The target was small nuclear ribonucleoprotein Sm D2 from Alveolata.

Target sequence: MTEDSNIESQTTKKDNPSEGPLSLLTECVKTNTQILVNCRNNRKILGRVKAFDRHCNLLLTDAREIWTESMKSGKKGSAKYINKDRFISKLFVRGDSVILILKSPN

Starting minibinder sequence: SYPAMERQMRSILAVADETLEEHKDVPGQNPVLLVPHIDSPELIRRTRARVAELEKKYNAKIRFLFLPPENN

Predicted complex (target, then binder):
Amino acid sequence: MTEDSNIESQTTKKDNPSEGPLSLLTECVKTNTQILVNCRNNRKILGRVKAFDRHCNLLLTDAREIWTESMKSGKKGSAKYINKDRFISKLFVRGDSVILILKSPN
Amino acid sequence: SYPAMERQMRSILAVADETLEEHKDVPGQNPVLLVPHIDSPELIRRTRARVAELEKKYNAKIRFLFLPPENN
Repeated sequence: MTEDSNIESQTTKKDNPSEGPLSLLTECVKTNTQILVNCRNNRKILGRVKAFDRHCNLLLTDAREIWTESMKSGKKGSAKYINKDRFISKLFVRGDSVILILKSPN
Repeated sequence: SYPAMERQMRSILAVADETLEEHKDVPGQNPVLLVPHIDSPELIRRTRARVAELEKKYNAKIRFLFLPPENN
């Protein structure tokens, strides 16, 4: 007969600030704080964290995806840079796309 | 492989440097750097040393989040 009990170590080790980058996201969910997410595909995302998991998958609300494109104007010999953004009311960001997270001022 | 991991980490750190430079005027931030799983203690040490240089350069405290290894 196999016991079905799962011994789970209930740790309240909040004394590990270097281990707790997810504590930043927990705070952001509680305070509805905007974060900046810099992603691998040269995309920046501003958004408010609604949910996250341990893999840093993010569910953002009121998100704004921001990027810059270099567009050449044919044979004029100069490059033009175009700032682009789009608004996404609810955005899922895969954790493996995220490089850096900053707290953005409200 | 070590050469592929090293290239990936150099790219990640370059993006981090650029992002911190763009936001250097925002005090009190605690940026979180997402680091892929690394099996090399040497590469981990080099990465931590580079992050310490960034922390000094931008007067910032950078936290690591190590992503779990892929299951493939």

All structures and binding effects described here were predicted by computation, and none was measured.

The first variant combined L33E and L34K and was predicted to be strongly deleterious. In the binder's first strand, Leu33 had rested on target Leu100, while Leu34 had lain against target Cys56, Val98 and Ile101 and paired its backbone with Ile99. The variant could not be placed reliably, probably because charged groups are costly to bury against such a nonpolar surface. The starting design remained the current lead.

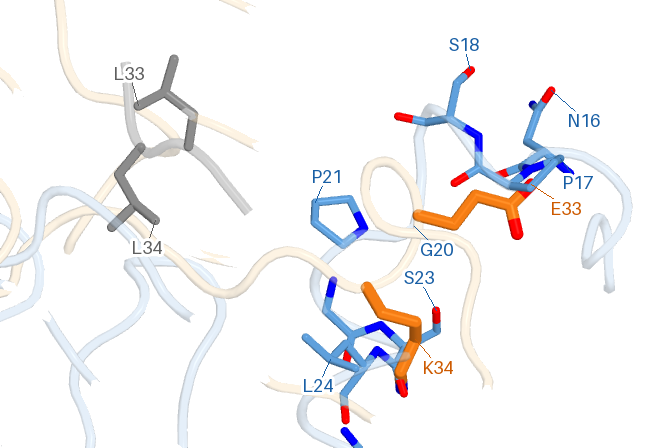
L33E and L34K overlaid on the earlier pose near target Pro21, Leu22 and Leu24, with old side chains gray, new ones orange and target residues blue. In every panel, a dashed line is a polar contact in that particular model; a bond that most other predictions lack is treated as absent in the text.

F64V, in the second strand, was predicted to be beneficial and was carried forward. Both side chains only grazed target Pro21, so the contacts did not explain the gain.

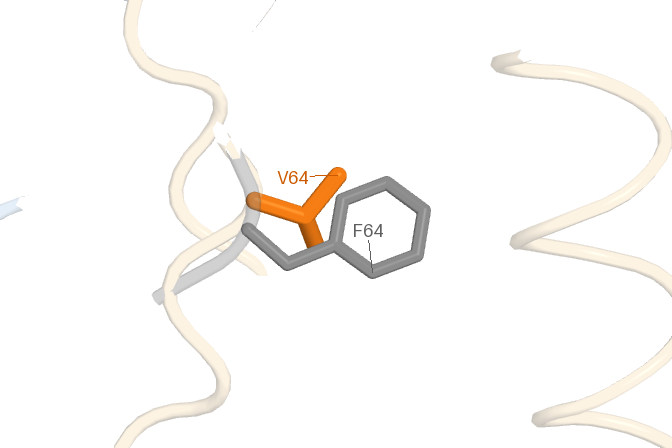
F64V, with no target residue near enough to draw.

The loop edit G28Q was also predicted to be beneficial and joined the current lead. Glycine had scarcely reached target Lys103, whereas glutamine lay against target Leu102, which may have extended the interface.

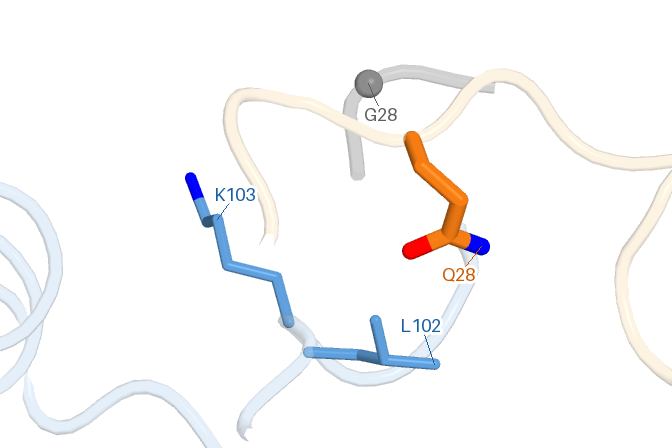
G28Q near target Leu102 and Lys103, with the old binder overlaid on the new pose.

Together, A16W and P31W were predicted to be strongly deleterious. Binder Ala16, in the first helix, had brushed target Leu100, and Pro31, in the first strand, had sat against target Leu102. No reliable pose emerged. Crowding by one or both tryptophans was a plausible cause, and neither was kept.

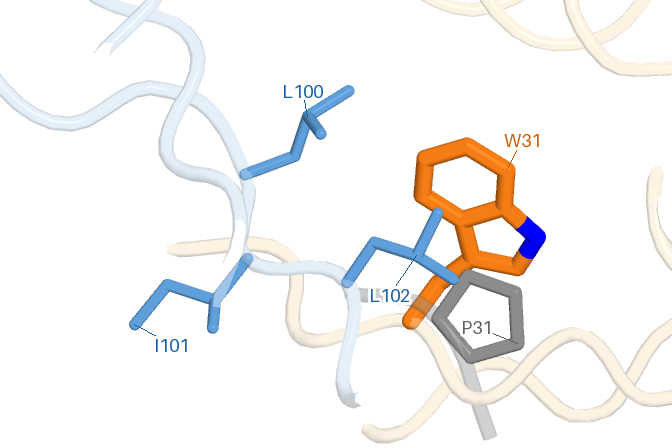
P31W beside target Leu100, Ile101 and Leu102.

For E22D with V32F, the prediction was again strongly deleterious, and both were discarded. The shorter acid in the first helix retained the salt bridge to target Lys44. In the strand, Phe32 kept valine's contact with target Leu24 and backbone bond to Ile101, and added packing against Pro21, Leu25 and Ile101. Binder Leu67 also reached target His55. These richer contacts did not explain the loss, which could not be assigned to either edit.

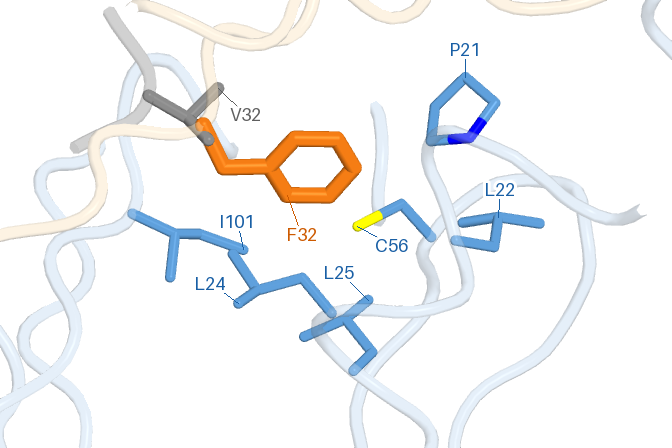
V32F among target Pro21, Leu24, Leu25 and Ile101.

I12D, in the first helix, was predicted to be beneficial and was retained. Isoleucine had only skimmed target Arg40 and Ile99. Aspartate formed a salt bridge with the former and packed against the latter, while binder Ala16 settled onto target Leu100. Charge pairing, a closer fit of the helix, or both may have helped.

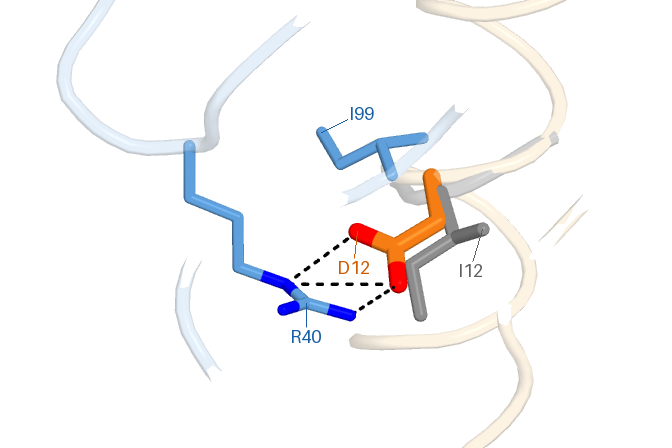
I12D near target Arg40 and Ile99, with the old binder overlaid on the new pose.

At the binder's C terminus, N72D was predicted to be neutral and was not adopted. Neither residue made a lasting contact with the target.

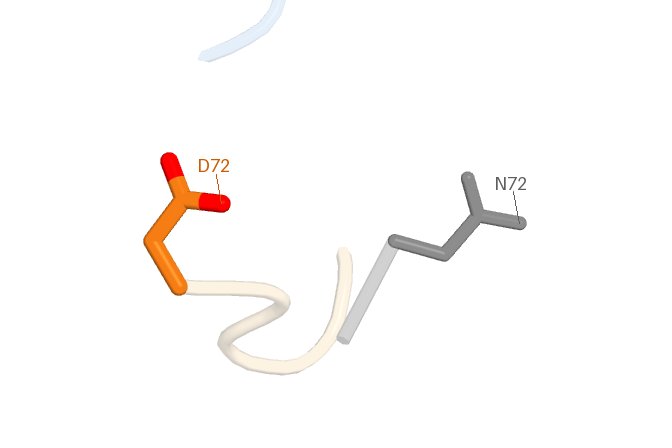
N72D, with the old binder overlaid on the new pose and no target residue near enough to draw.

The pair R48A and R63V was predicted to be deleterious, so the current lead stood. Position 48, in the second helix, had no stable target contact in either form. Position 63, in the second strand, still touched target Pro21, and binder Leu65 gained contact with target Cys56. The contacts offered no clear reason for the decline.

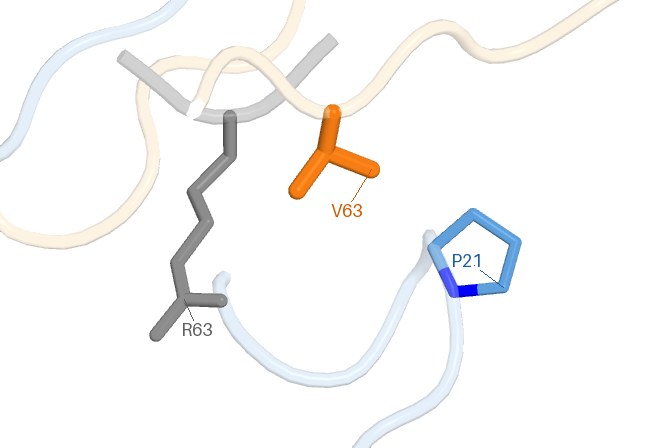
R63V beside target Pro21.

P31V gave a neutral prediction and was set aside. Packing at this strand position moved from target Leu102 to Leu100, and binder Asn30 gained a backbone hydrogen bond with target Lys103. Losses may have offset that gain: binder Ala16 and Leu33 no longer packed against target Leu100, nor binder Thr19 against target Asn38.

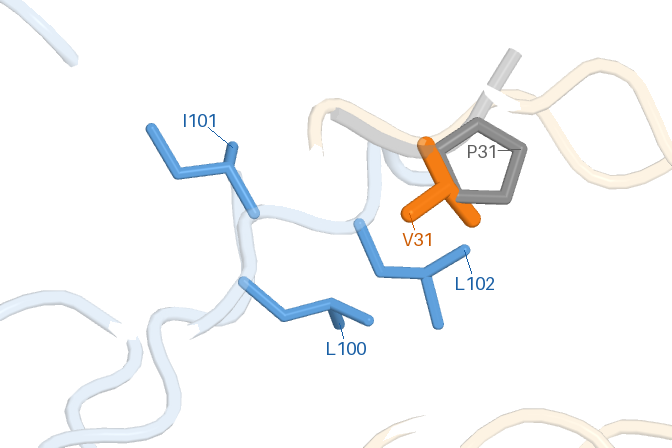
P31V beside target Leu100, Ile101 and Leu102.

Combining V26A with L34H was predicted to be deleterious, and neither was kept. Loop residue 26 still met target Pro105. In the strand, His34 preserved the pairing with target Ile99 and added hydrogen bonds to the backbone of His55, Gly95 and Val98, but lost leucine's contact with Ile101. Binder Thr19 also lost its packing against target Asn38. The polar bonds may have been a poor exchange for hydrophobic contact, although the smaller Ala26 could also have contributed.

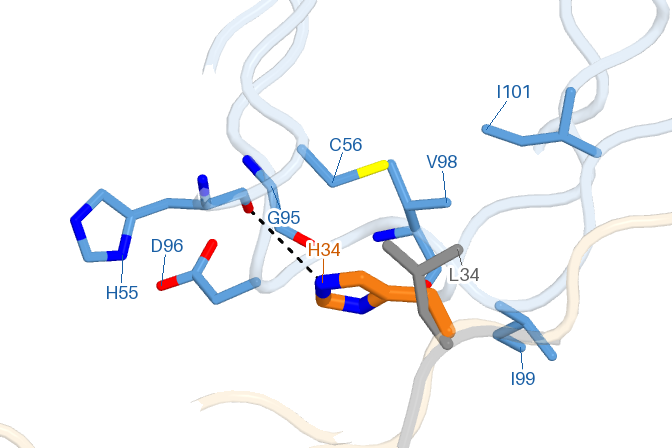
L34H among target His55, Cys56, Gly95, Val98 and Ile101.

H23Y, in the first helix, was predicted to be neutral, leaving the current lead unchanged. Tyrosine kept histidine's contact with target Leu102 and also reached Leu36 and Pro105, while binder Thr19 stopped packing against target Asn38. There appeared to be room for the larger ring, but no net reward.

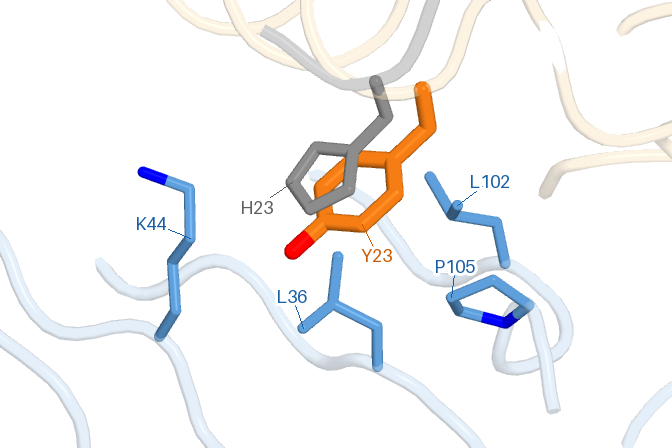
H23Y near target Leu36, Leu102 and Pro105.

V64L with L65V was likewise predicted to be neutral and was not retained. Strand residue 64 still only grazed target Pro21. In the following loop, Val65 held on to target Pro21 but lost Leu22, suggesting some tolerance for different aliphatic side chains here.

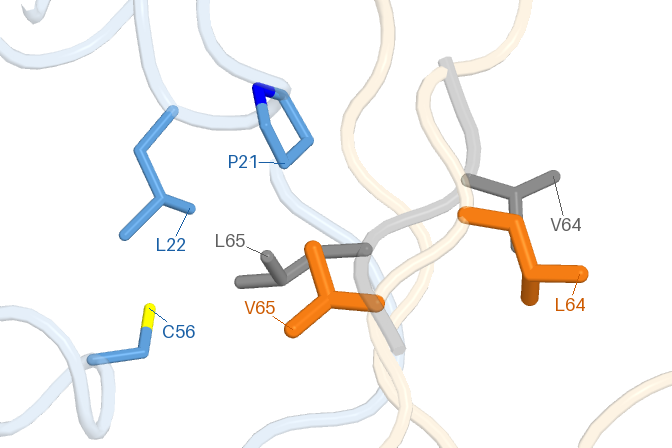
V64L and L65V near target Pro21, Leu22 and Cys56.

L20K and E22K, both in the first helix, were together predicted to be strongly deleterious and were rejected. Binder Leu20 had lightly touched target Leu100 and Leu102, and Glu22 had formed a salt bridge with target Lys44. The variant had no dependable pose. Repulsion from Lys44 was a possible cause, as was the loss of a leucine that may have supported the binder's fold.

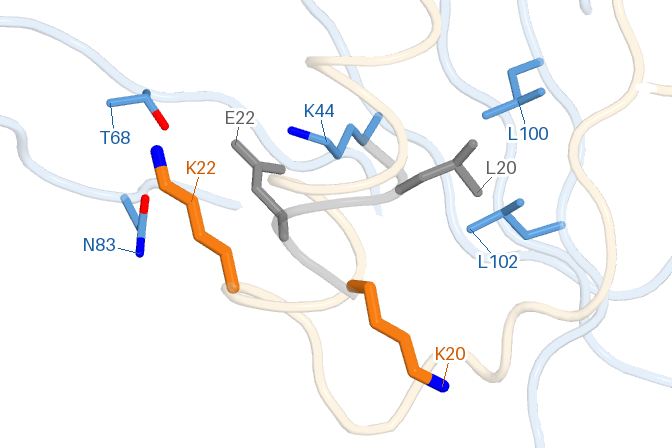
L20K and E22K overlaid on the earlier pose near target Lys44, Leu100 and Leu102.

P31Q with E70L was predicted to be strongly beneficial, and this variant became the current lead. Where Pro31 had touched target Leu102, Gln31 lay against target Leu24 and Lys103 and formed a backbone hydrogen bond with Lys103. Unlike proline, glutamine has a backbone NH, which may have favored strand pairing. In the binder's tail, Leu70 packed against target Arg40 and Asp96, whereas glutamate had found no steady partner.

The pose also shifted, and the strand pairing slid by one residue. Binder Leu33 replaced Val32 as the backbone partner of target Ile101, and binder Val35 paired with target Ile99. Binder Gln29, Val32 and Leu33 gained contacts with target Pro105, Leu100 and Pro21, respectively, while binder Ala16 and Thr19 lost their packing against target Leu100 and Asn38. Neither edit was tested alone, so the gain belonged to the pair.

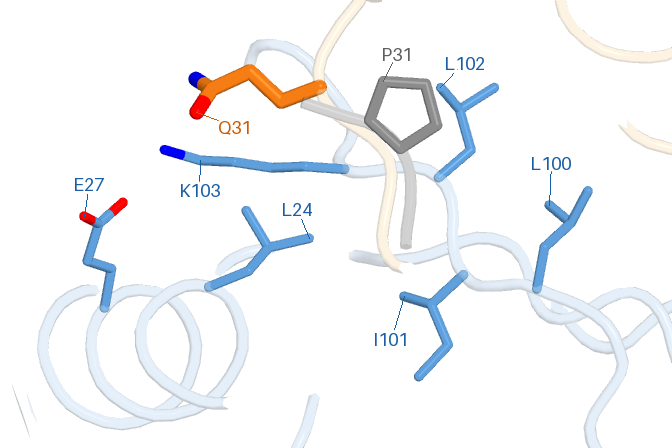
P31Q near target Leu24, Leu102 and Lys103.

The prediction for D12N with Q28G was neutral, and the current lead was kept. Asn12 still rested on target Ile99 but lacked the salt bridge to Arg40. Residue 28, which now only brushed target Lys103 and Pro105, kept a glancing contact with Pro105 as glycine. Binder Gln31 also lost contact with target Leu24. In the shifted pose, neither the charge at 12 nor the side chain at 28 appeared essential.

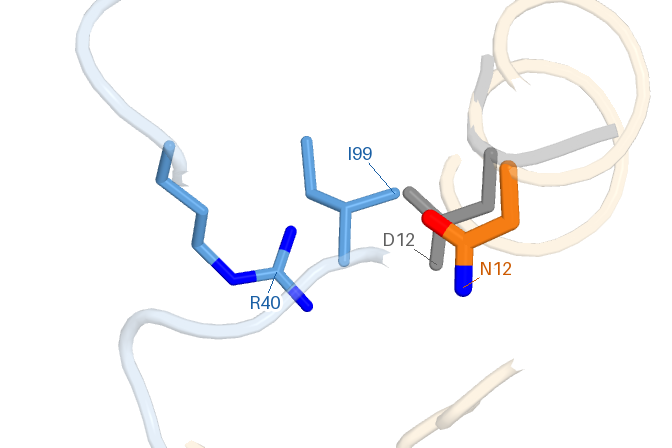
D12N beside target Arg40 and Ile99.

V35P, just beyond the first strand, was predicted to be strongly deleterious and was discarded. Valine had packed against target Val98, and its backbone had hydrogen-bonded to target Arg40 and Ile99. With proline, no reliable complex was modelled. Its missing backbone NH and constrained ring probably disrupted the pairing.

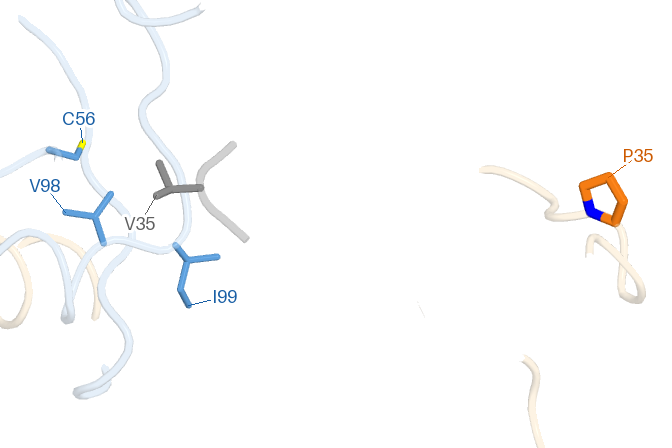
V35P overlaid on the earlier pose near target Cys56, Val98 and Ile99.

The loop edit Q29S was predicted to be neutral and was not adopted. Glutamine had lain against target Leu102, Ser104 and Pro105, while serine only skimmed that stretch, suggesting that this packing contributed little.

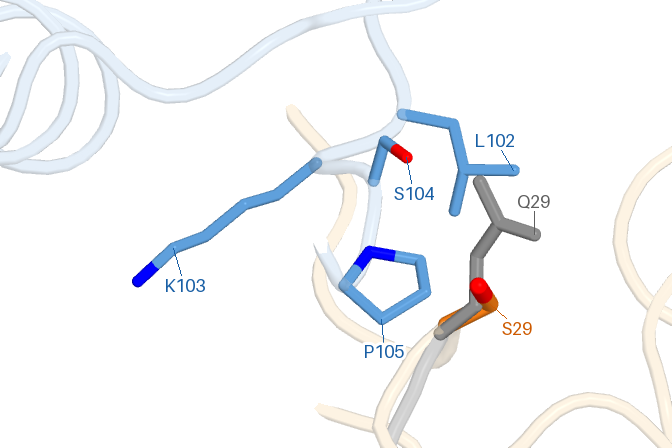
Q29S near target Leu102, Lys103, Ser104 and Pro105.

The best design overall carried I12D, G28Q, P31Q, F64V and E70L. Its interface was modelled with confidence, and the combined edits were predicted to be strongly beneficial relative to the start.

Final sequence: SYPAMERQMRSDLAVADETLEEHKDVPQQNQVLLVPHIDSPELIRRTRARVAELEKKYNAKIRVLFLPPLNN

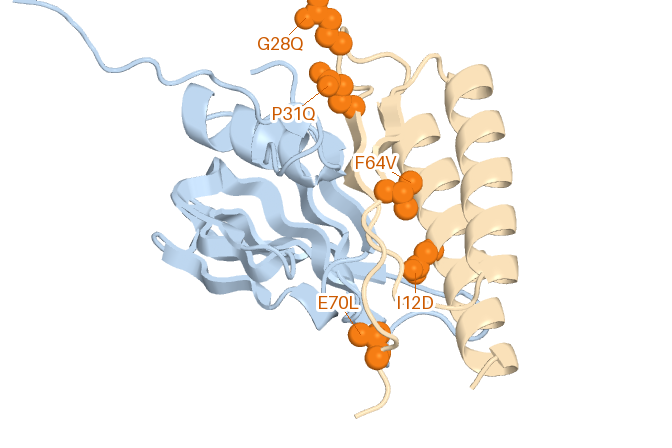
The final complex, with the target pale blue, the binder pale orange and side chains that differ from the start as orange spheres.

The predictions favored a binder whose residues 31 to 35 paired along the target strand at Lys103, Ile101 and Ile99. Binder Val32, Leu33, Leu34 and Val35 supplied aliphatic side chains to cover target Pro21, Leu25, Val98, Leu100 and Ile101. Glutamine at binder position 31 was favored jointly with leucine at 70, and valine was preferred to phenylalanine at 64.

Around that core, the favored binder's first helix offered an acidic Glu22 to target Lys44, a small polar residue at 12 near target Arg40 and Ile99, a nonpolar Val15 to target Ile99, and a hydrogen-bonding Thr19 to target Asn38. Binder Arg63 formed a salt bridge with target Glu27, and binder Leu65 and Leu67 covered target Pro21, Leu22 and His55. Binder positions 23, 29 and 72 tolerated the changes tried.

The predictions argued against proline at binder position 35. On the less specific evidence of paired edits, they also disfavored charged or polar residues at 33 and 34, bulky aromatics at 16, 31 and 32, lysines at 20 and 22, and removal of the arginines at 48 and 63. Added contacts alone did not reliably improve predicted binding.